Engineer: An isoleucine on a target strand sits at the heart of this site, touched by all three CDRs of a nanobody. The target is a bacterial methyltransferase domain-containing protein, and numbering is sequential along each chain.

Target: MATLEFGEEGARQVERTYATPDVVAQRAQVLALLAPQAGERVLDIGSGPGYLAESIADAVGPTGAVHGLDPSEAMNALAKARCTSRPWVHIQ

Starting nanobody: QVQLQESGGGLVQAGGSLRLSCAASGRTISNYVLGWFRQAPGKEREFVAAVIWSDGITYNADSVKGRFTISRDNAKNTVSLQMNSLKPEDTAVYYCAAGGALIRLDSPEIYWGQGTQVTVSS

Structure prediction before any mutation:
Amino acid sequence: MATLEFGEEGARQVERTYATPDVVAQRAQVLALLAPQAGERVLDIGSGPGYLAESIADAVGPTGAVHGLDPSEAMNALAKARCTSRPWVHIQ
Amino acid sequence: QVQLQESGGGLVQAGGSLRLSCAASGRTISNYVLGWFRQAPGKEREFVAAVIWSDGITYNADSVKGRFTISRDNAKNTVSLQMNSLKPEDTAVYYCAAGGALIRLDSPEIYWGQGTQVTVSS
């Protein structure tokens, strides 16, 4: 996944993978274990296309912050687009 | 329980370079992310750079990208931060940190060093 070159098909493949029931369930379990509270600041290393960062951002709210880090420019572009309505998410 | 000890801080002129080191001890760090945060007076502690110990993948904050390079030495259980093209805004206490890849920043789950002062004069 992380080494996939991203054109339009690559981006669609990322979206299909992250929408599968197993991945959605895994993400929900991670979120429950992390238990982010309103106002907290969270670091997400290896944030990929930003699905988890988006969920964390909703839990911590605008008084908190989510910092997402990924070495892939293509993944960061997807994450920035996903989180654009949440200015307390910082993708780098 | 991981113990972290920073070294290499000091006073340096703007445009200069400095290399920080962080020695990790106490237990195996193979499943950890090690990195650097910094805190200037009156500001919140901010992320600088990190490396995933197991595979060597590194992450840099946008503010230091191209100027700072994080590296690891498996044999010595150390992580280092090469800081080039230093600016007065880089003045801060630099903390070595170790923890998981997904973490609440204010939690006790992060292991912190005691910090080393870096002062960049104009």

Analyst: That isoleucine is I45. The binder's CDR3 runs alongside the strand, with A101, I103 and L105 forming backbone hydrogen bonds to target I45, L43 and R41. Every structure and binding outcome here is computed, and none is measured.

Engineer: Binder L105 also rests against target R41 and L43. Should L105F go into affinity maturation?

Analyst: No; it is predicted to undermine binding badly, so the starting design remains our baseline. The mutant has no reliable pose, leaving no contacts to explain the loss.

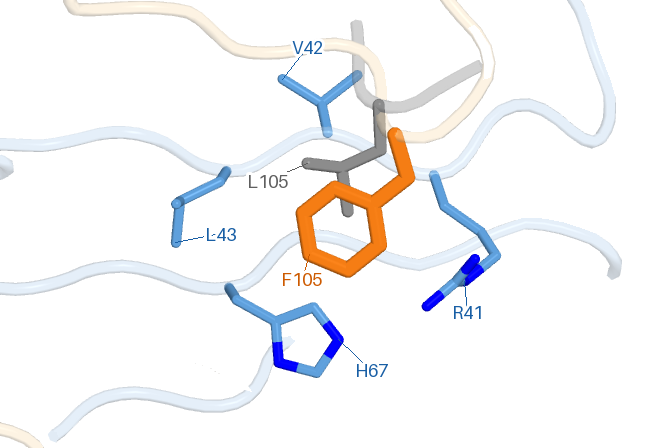
L105F beside target R41, V42, L43 and H67, with the old side chain gray, the new one orange and target residues blue. The close-ups each come from a single predicted structure, whose polar contacts are dashed; some don't hold up in repeat predictions, and the text doesn't count them.

Engineer: Binder A101 bonds to the backbone of target I45, and binder L102 touches target L34, D44 and L52. What is the expected affinity change for A101L+L102V?

Analyst: A predicted increase, making this the baseline. L101 keeps the bond and adds packing against target I45, while V102 keeps target L34 and L52 but leaves D44. A better hydrophobic fit is plausible, though neither mutation can take the credit alone.

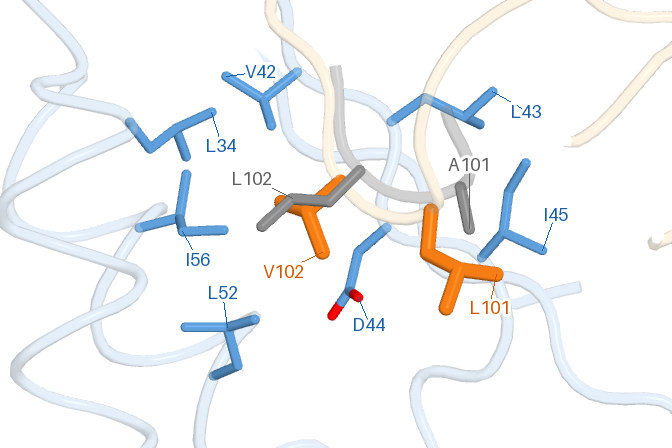
A101L+L102V with target L34, D44, I45 and L52.

Engineer: Binder G100, in CDR3, only grazes target I45. Is G100N good or bad for binding?

Analyst: Very bad, by prediction, so glycine stays. Asparagine grazes the same residue, and the contacts offer no explanation. The loop may need a backbone shape that glycine adopts more easily.

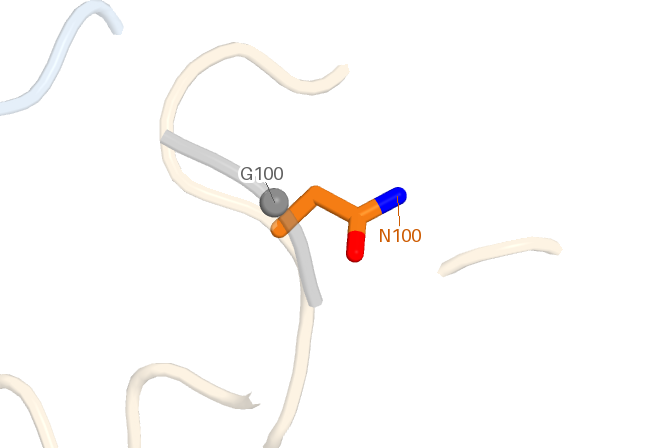
G100N, with no target residue near enough to be drawn.

Engineer: In CDR2, binder Y59 lies against target I45, G46, L69, D70 and P71. What is the expected outcome of Y59P?

Analyst: Probably greatly diminished binding, and the baseline holds. No dependable pose is predicted. Proline removes the broad aromatic surface and restricts the backbone, and either could be costly.

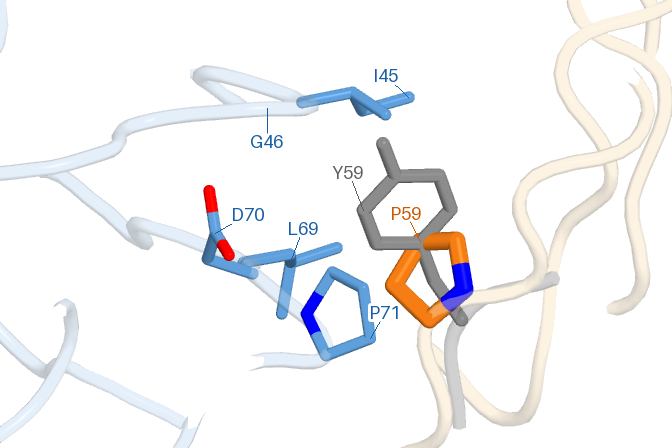
Y59P with target I45, G46, L69, D70 and P71.

Engineer: Binder I103 pairs its backbone with that of target L43. How does I103V affect the bound state?

Analyst: The modelled bound state is stabilised, and V103 joins the baseline. The hydrogen bond is unchanged, so the contacts don't reveal why. Valine keeps the beta branching that suits a strand and may fit more comfortably for being smaller.

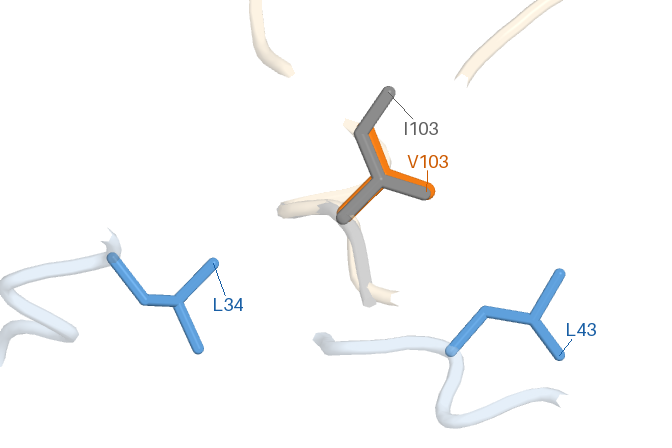
I103V with target L34 and L43.

Engineer: Binder G100 skims target I45, binder L101 bonds to and packs against it, and binder V102 and V103 engage target L34, L52 and L43. Should G100R+L101G+V102L+V103I go forward?

Analyst: No; predicted binding falls sharply, and the baseline stays. No trustworthy pose emerges. Two mutations merely restore starting residues, which casts suspicion on G100R and L101G, perhaps through altered loop shape, but their effects aren't separated.

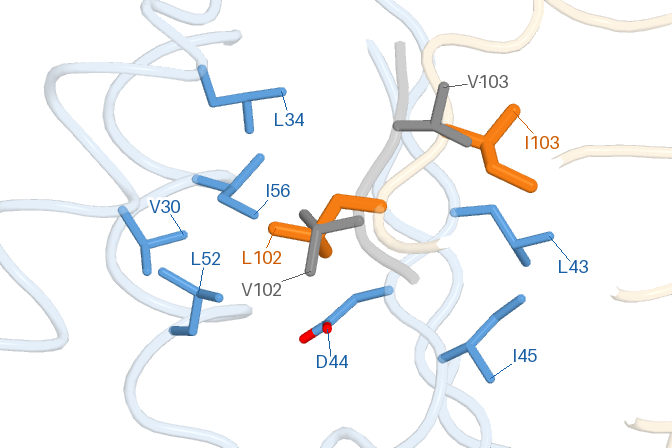
V102L+V103I from this mutant, with target V30, L34, L43 and L52.

Engineer: Binder A50 in CDR2 has marginal contact with target I45, as binder D106 in CDR3 now has with target R41. What affinity change is expected for A50V+D106P?

Analyst: A large predicted decrease, so neither is kept. V50 still hardly reaches target I45, P106 has no lasting contact, and binder V102 loses target L52. Proline might distort CDR3, or valine might crowd its neighbours.

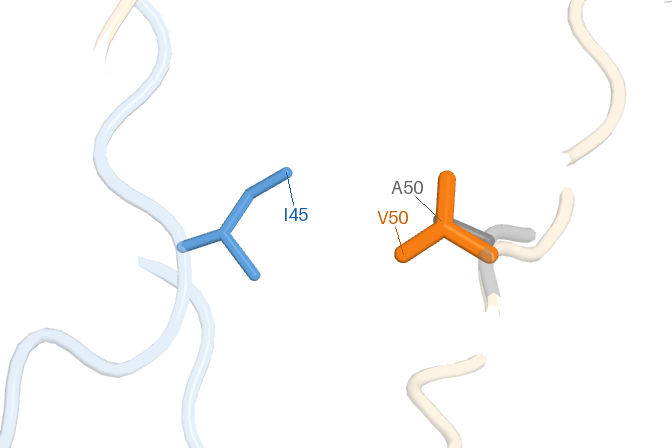
A50V from this mutant, with target I45.

Engineer: D106Y alone replaces that aspartate at the fringe of target R41. Good or bad for binding?

Analyst: Predicted to be very bad, so D106 remains. Tyrosine finds no steady partner, and binder L105 loses target L43, although binder V102 gains target D44. Both mutants lacking the aspartate fare poorly, suggesting that negative charge near target R41 helps even when direct contact is slight.

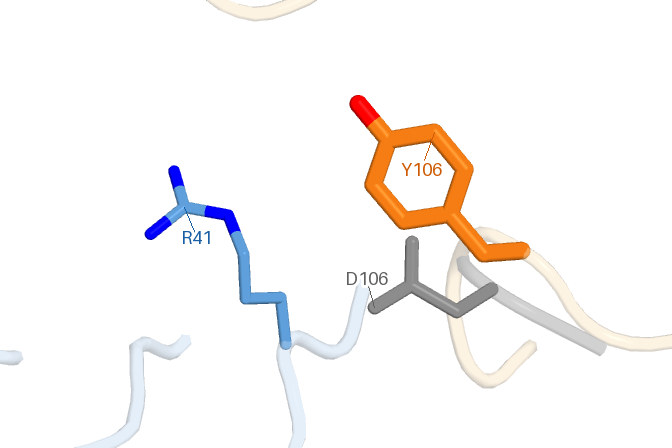
D106Y with target R41.

Engineer: Binder V102 sits against the target's helical residues L34 and L52. What binding outcome is expected from V102F?

Analyst: Much weaker binding is predicted, and valine stays. The ring keeps both contacts and adds target V30 and D44, while binder V103 gains packing on target L43. Those additions don't account for a loss, but the bulky ring may crowd the space between helices and strand.

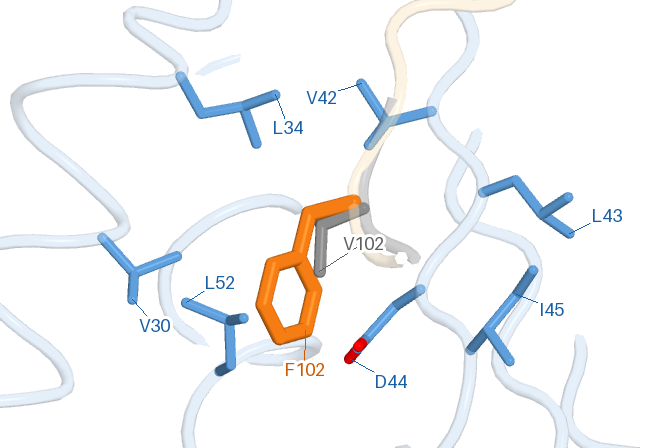
V102F with target V30, L34, D44 and L52.

Engineer: Binder L105 bonds to the backbone of target R41 and leans on target R41 and L43. How would you characterise the impact of L105R?

Analyst: The computed bound state is strongly destabilised, so the baseline is unchanged. No convincing pose appears. A positive charge beside target R41 would plausibly be repelled, and arginine is a poor substitute for leucine's compact hydrophobic surface.

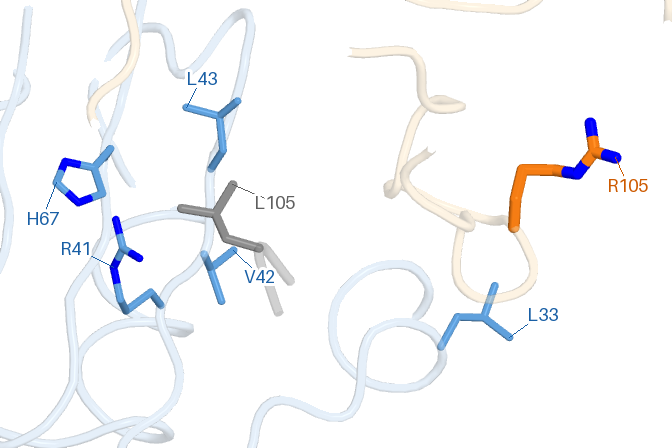
L105R laid onto the earlier design's pose, with target R41, V42, L43 and H67.

Engineer: With that leucine still against target R41 and L43, should L105F go into maturation on the current baseline?

Analyst: No; it is again predicted to harm binding severely. This time there is a pose, in which F105 keeps leucine's contacts and adds target V42 and H67. Binder V102 gains target D44, but binder R104 loses its packing on target L34. Accommodating the ring may shift the neighbouring loop.

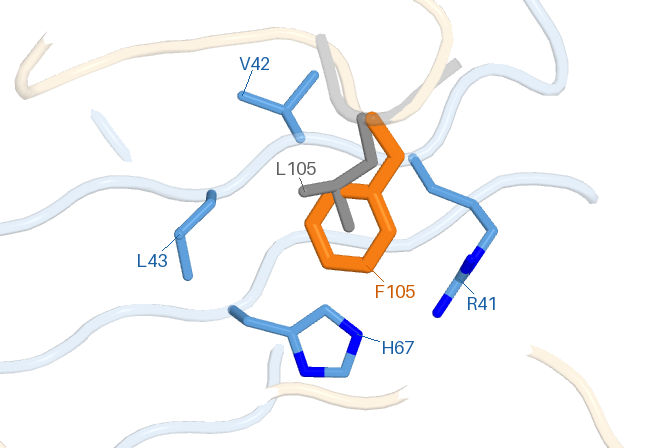
L105F with target R41, V42, L43 and H67.

Engineer: L105M puts a flexible chain in place of the same leucine, beside target R41 and L43. What is the expected affinity change?

Analyst: A predicted decrease, milder than with phenylalanine, and leucine stays. Methionine preserves the backbone bond and packing and adds target V42. Its unbranched chain may cost more to hold in place.

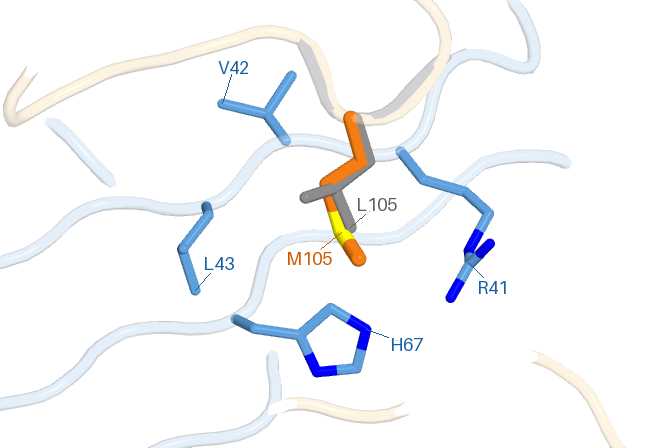
L105M with target R41, V42, L43 and H67.

Engineer: Binder R104 packs against target L34 and E40, hydrogen-bonding to the backbone of the first and forming a salt bridge with the second. Is R104K good or bad?

Analyst: Good for predicted binding, and K104 enters the baseline. Lysine retains those interactions and adds a hydrogen bond to the backbone of target A35. Its compact charged tip probably fits better among the carbonyl oxygens.

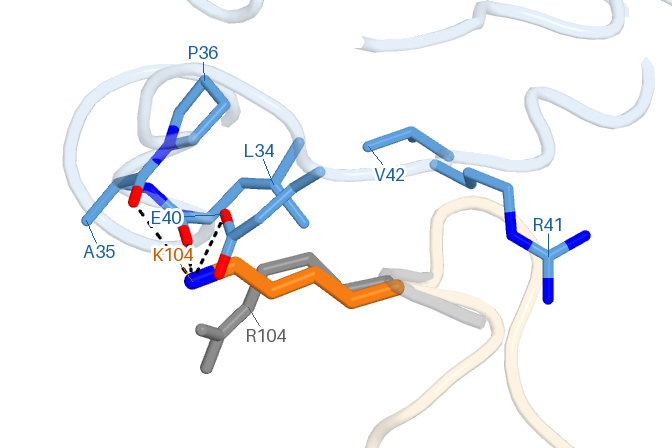
R104K with target L34, A35, P36 and E40.

Engineer: Binder Y59 still covers target I45, G46, L69, D70 and P71. What is the expected outcome of Y59Q?

Analyst: Diminished binding is predicted, so tyrosine stays. Glutamine reaches only target L69 and P71. Together with the proline result, that suggests this patch favors a broad, flat ring.

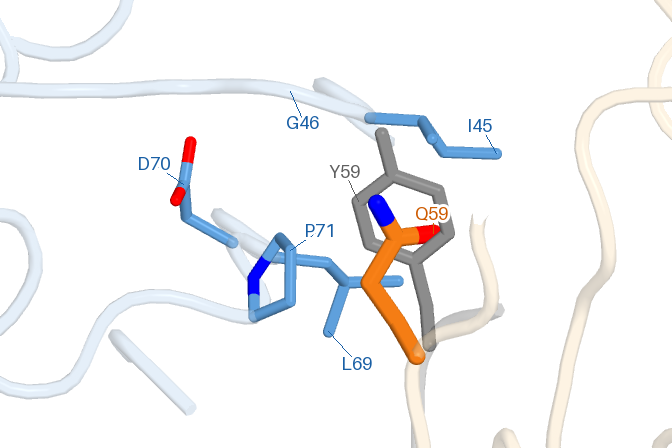
Y59Q with target I45, G46, L69, D70 and P71.

Engineer: Binder I29, I52 and G99, one in each CDR, have no persistent target contacts, while binder L101 bonds to and packs against target I45. What does I29L+I52R+G99Y+L101A do to the bound state?

Analyst: It is predicted to stabilise it, and all four enter the baseline. Y99 packs against target L43 and I45, while A101 keeps only the backbone bond. Binder F47 also gains target L43 and I45, and binder I57 gains target P71. Binder L29 and R52 make no steady contact. The tyrosine may take over the packing that leucine supplied, but no mutant isolates its contribution.

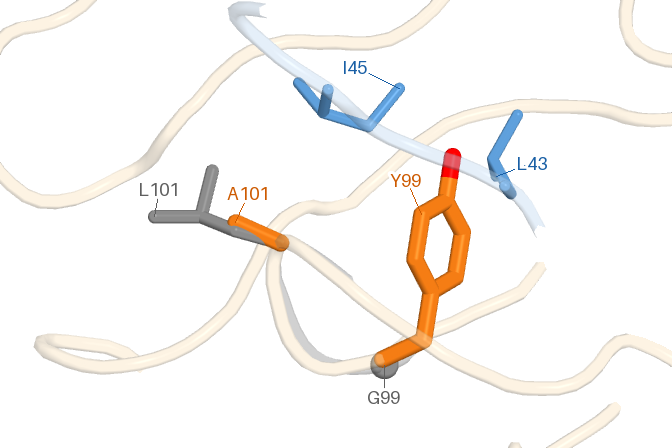
G99Y+L101A from this mutant, with target L43 and I45.

Engineer: Binder L105 retains its backbone bond and its packing at target R41 and L43. Should L105I go into maturation?

Analyst: Optional; predicted binding is about the same, and the baseline keeps leucine. Isoleucine preserves those contacts and adds target V42. A branched aliphatic side chain of this size seems to suit the position.

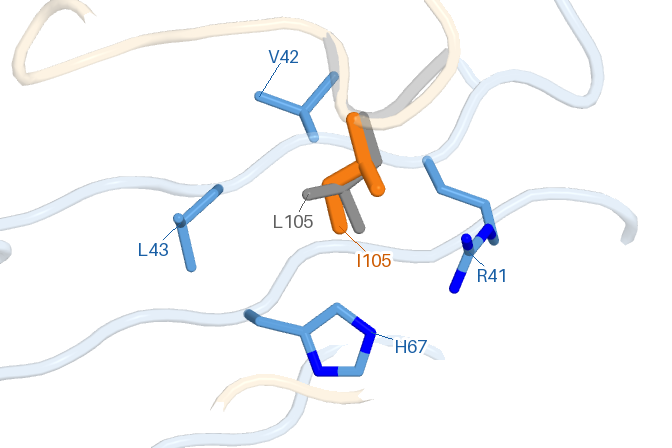
L105I with target R41, V42, L43 and H67.

Engineer: Binder T58 in CDR2 brushes target P71, and binder Y99 covers target L43 and I45. Binder K104 engages target L34, A35 and E40, and binder L105 meets target R41 and L43. What affinity change is expected for T58S+Y99L+K104I+L105T?

Analyst: A large predicted decrease, so none is adopted. The pose changes: I104 pairs with the backbone of target L43 and I45 and touches target L34 and L52. L99 moves to target V30, L33 and L34, T105 only skims target I45, and S58 has no stable contact. Losing the salt bridge while rearranging the hydrophobic side chains may let CDR3 slip along the strand, though no single mutation can be blamed.

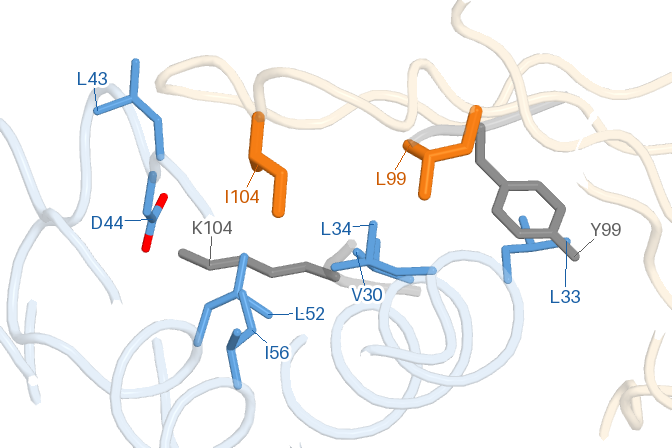
Y99L+K104I, with the old binder laid onto the new pose, beside target V30, L33, L34, L43 and L52.

Engineer: Which design comes out best overall?

Analyst: The one carrying I29L+I52R+G99Y+L102V+I103V+R104K, with position 101 back at alanine. It is predicted to bind far better than the start, and its interface is modelled with confidence.

Final nanobody: QVQLQESGGGLVQAGGSLRLSCAASGRTLSNYVLGWFRQAPGKEREFVAAVRWSDGITYNADSVKGRFTISRDNAKNTVSLQMNSLKPEDTAVYYCAAYGAVVKLDSPEIYWGQGTQVTVSS

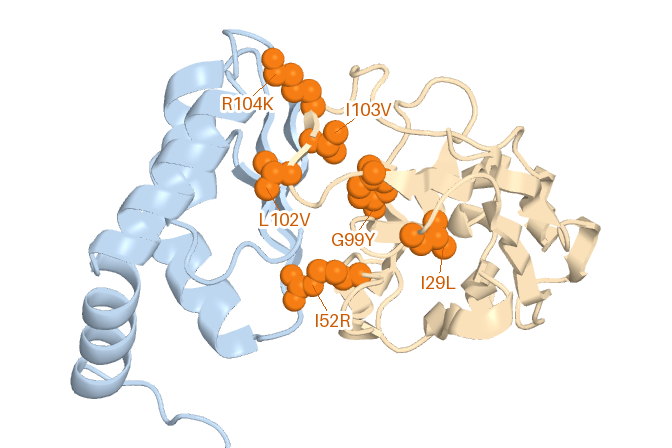
The whole final complex, with the target pale blue, the binder pale orange and side chains that differ from the start as orange spheres.

Engineer: What does this target want from a binder?

Analyst: The predictions favor a CDR3 whose positions 101, 103 and 105 pair with the backbone of target I45, L43 and R41. Along that loop they favor glycine at 100, valine at 102 and 103, and leucine or isoleucine at 105. Lysine at 104 suits target E40 and the nearby backbone, while aspartate at 106 joins binder E44 in forming salt bridges with target R41.

They also favor hydrophobic cover for target L43 and I45, supplied by binder V33, F47 and Y99, although Y99 is supported only in combination with other mutations. Binder Y59 extends that cover toward target P71. They disfavor phenylalanine at 102 or 105, methionine or arginine at 105, and giving up binder Y59, G100 or D106. Extra contacts alone do not ensure better predicted binding, since side chains here seem to need the right size and shape as well.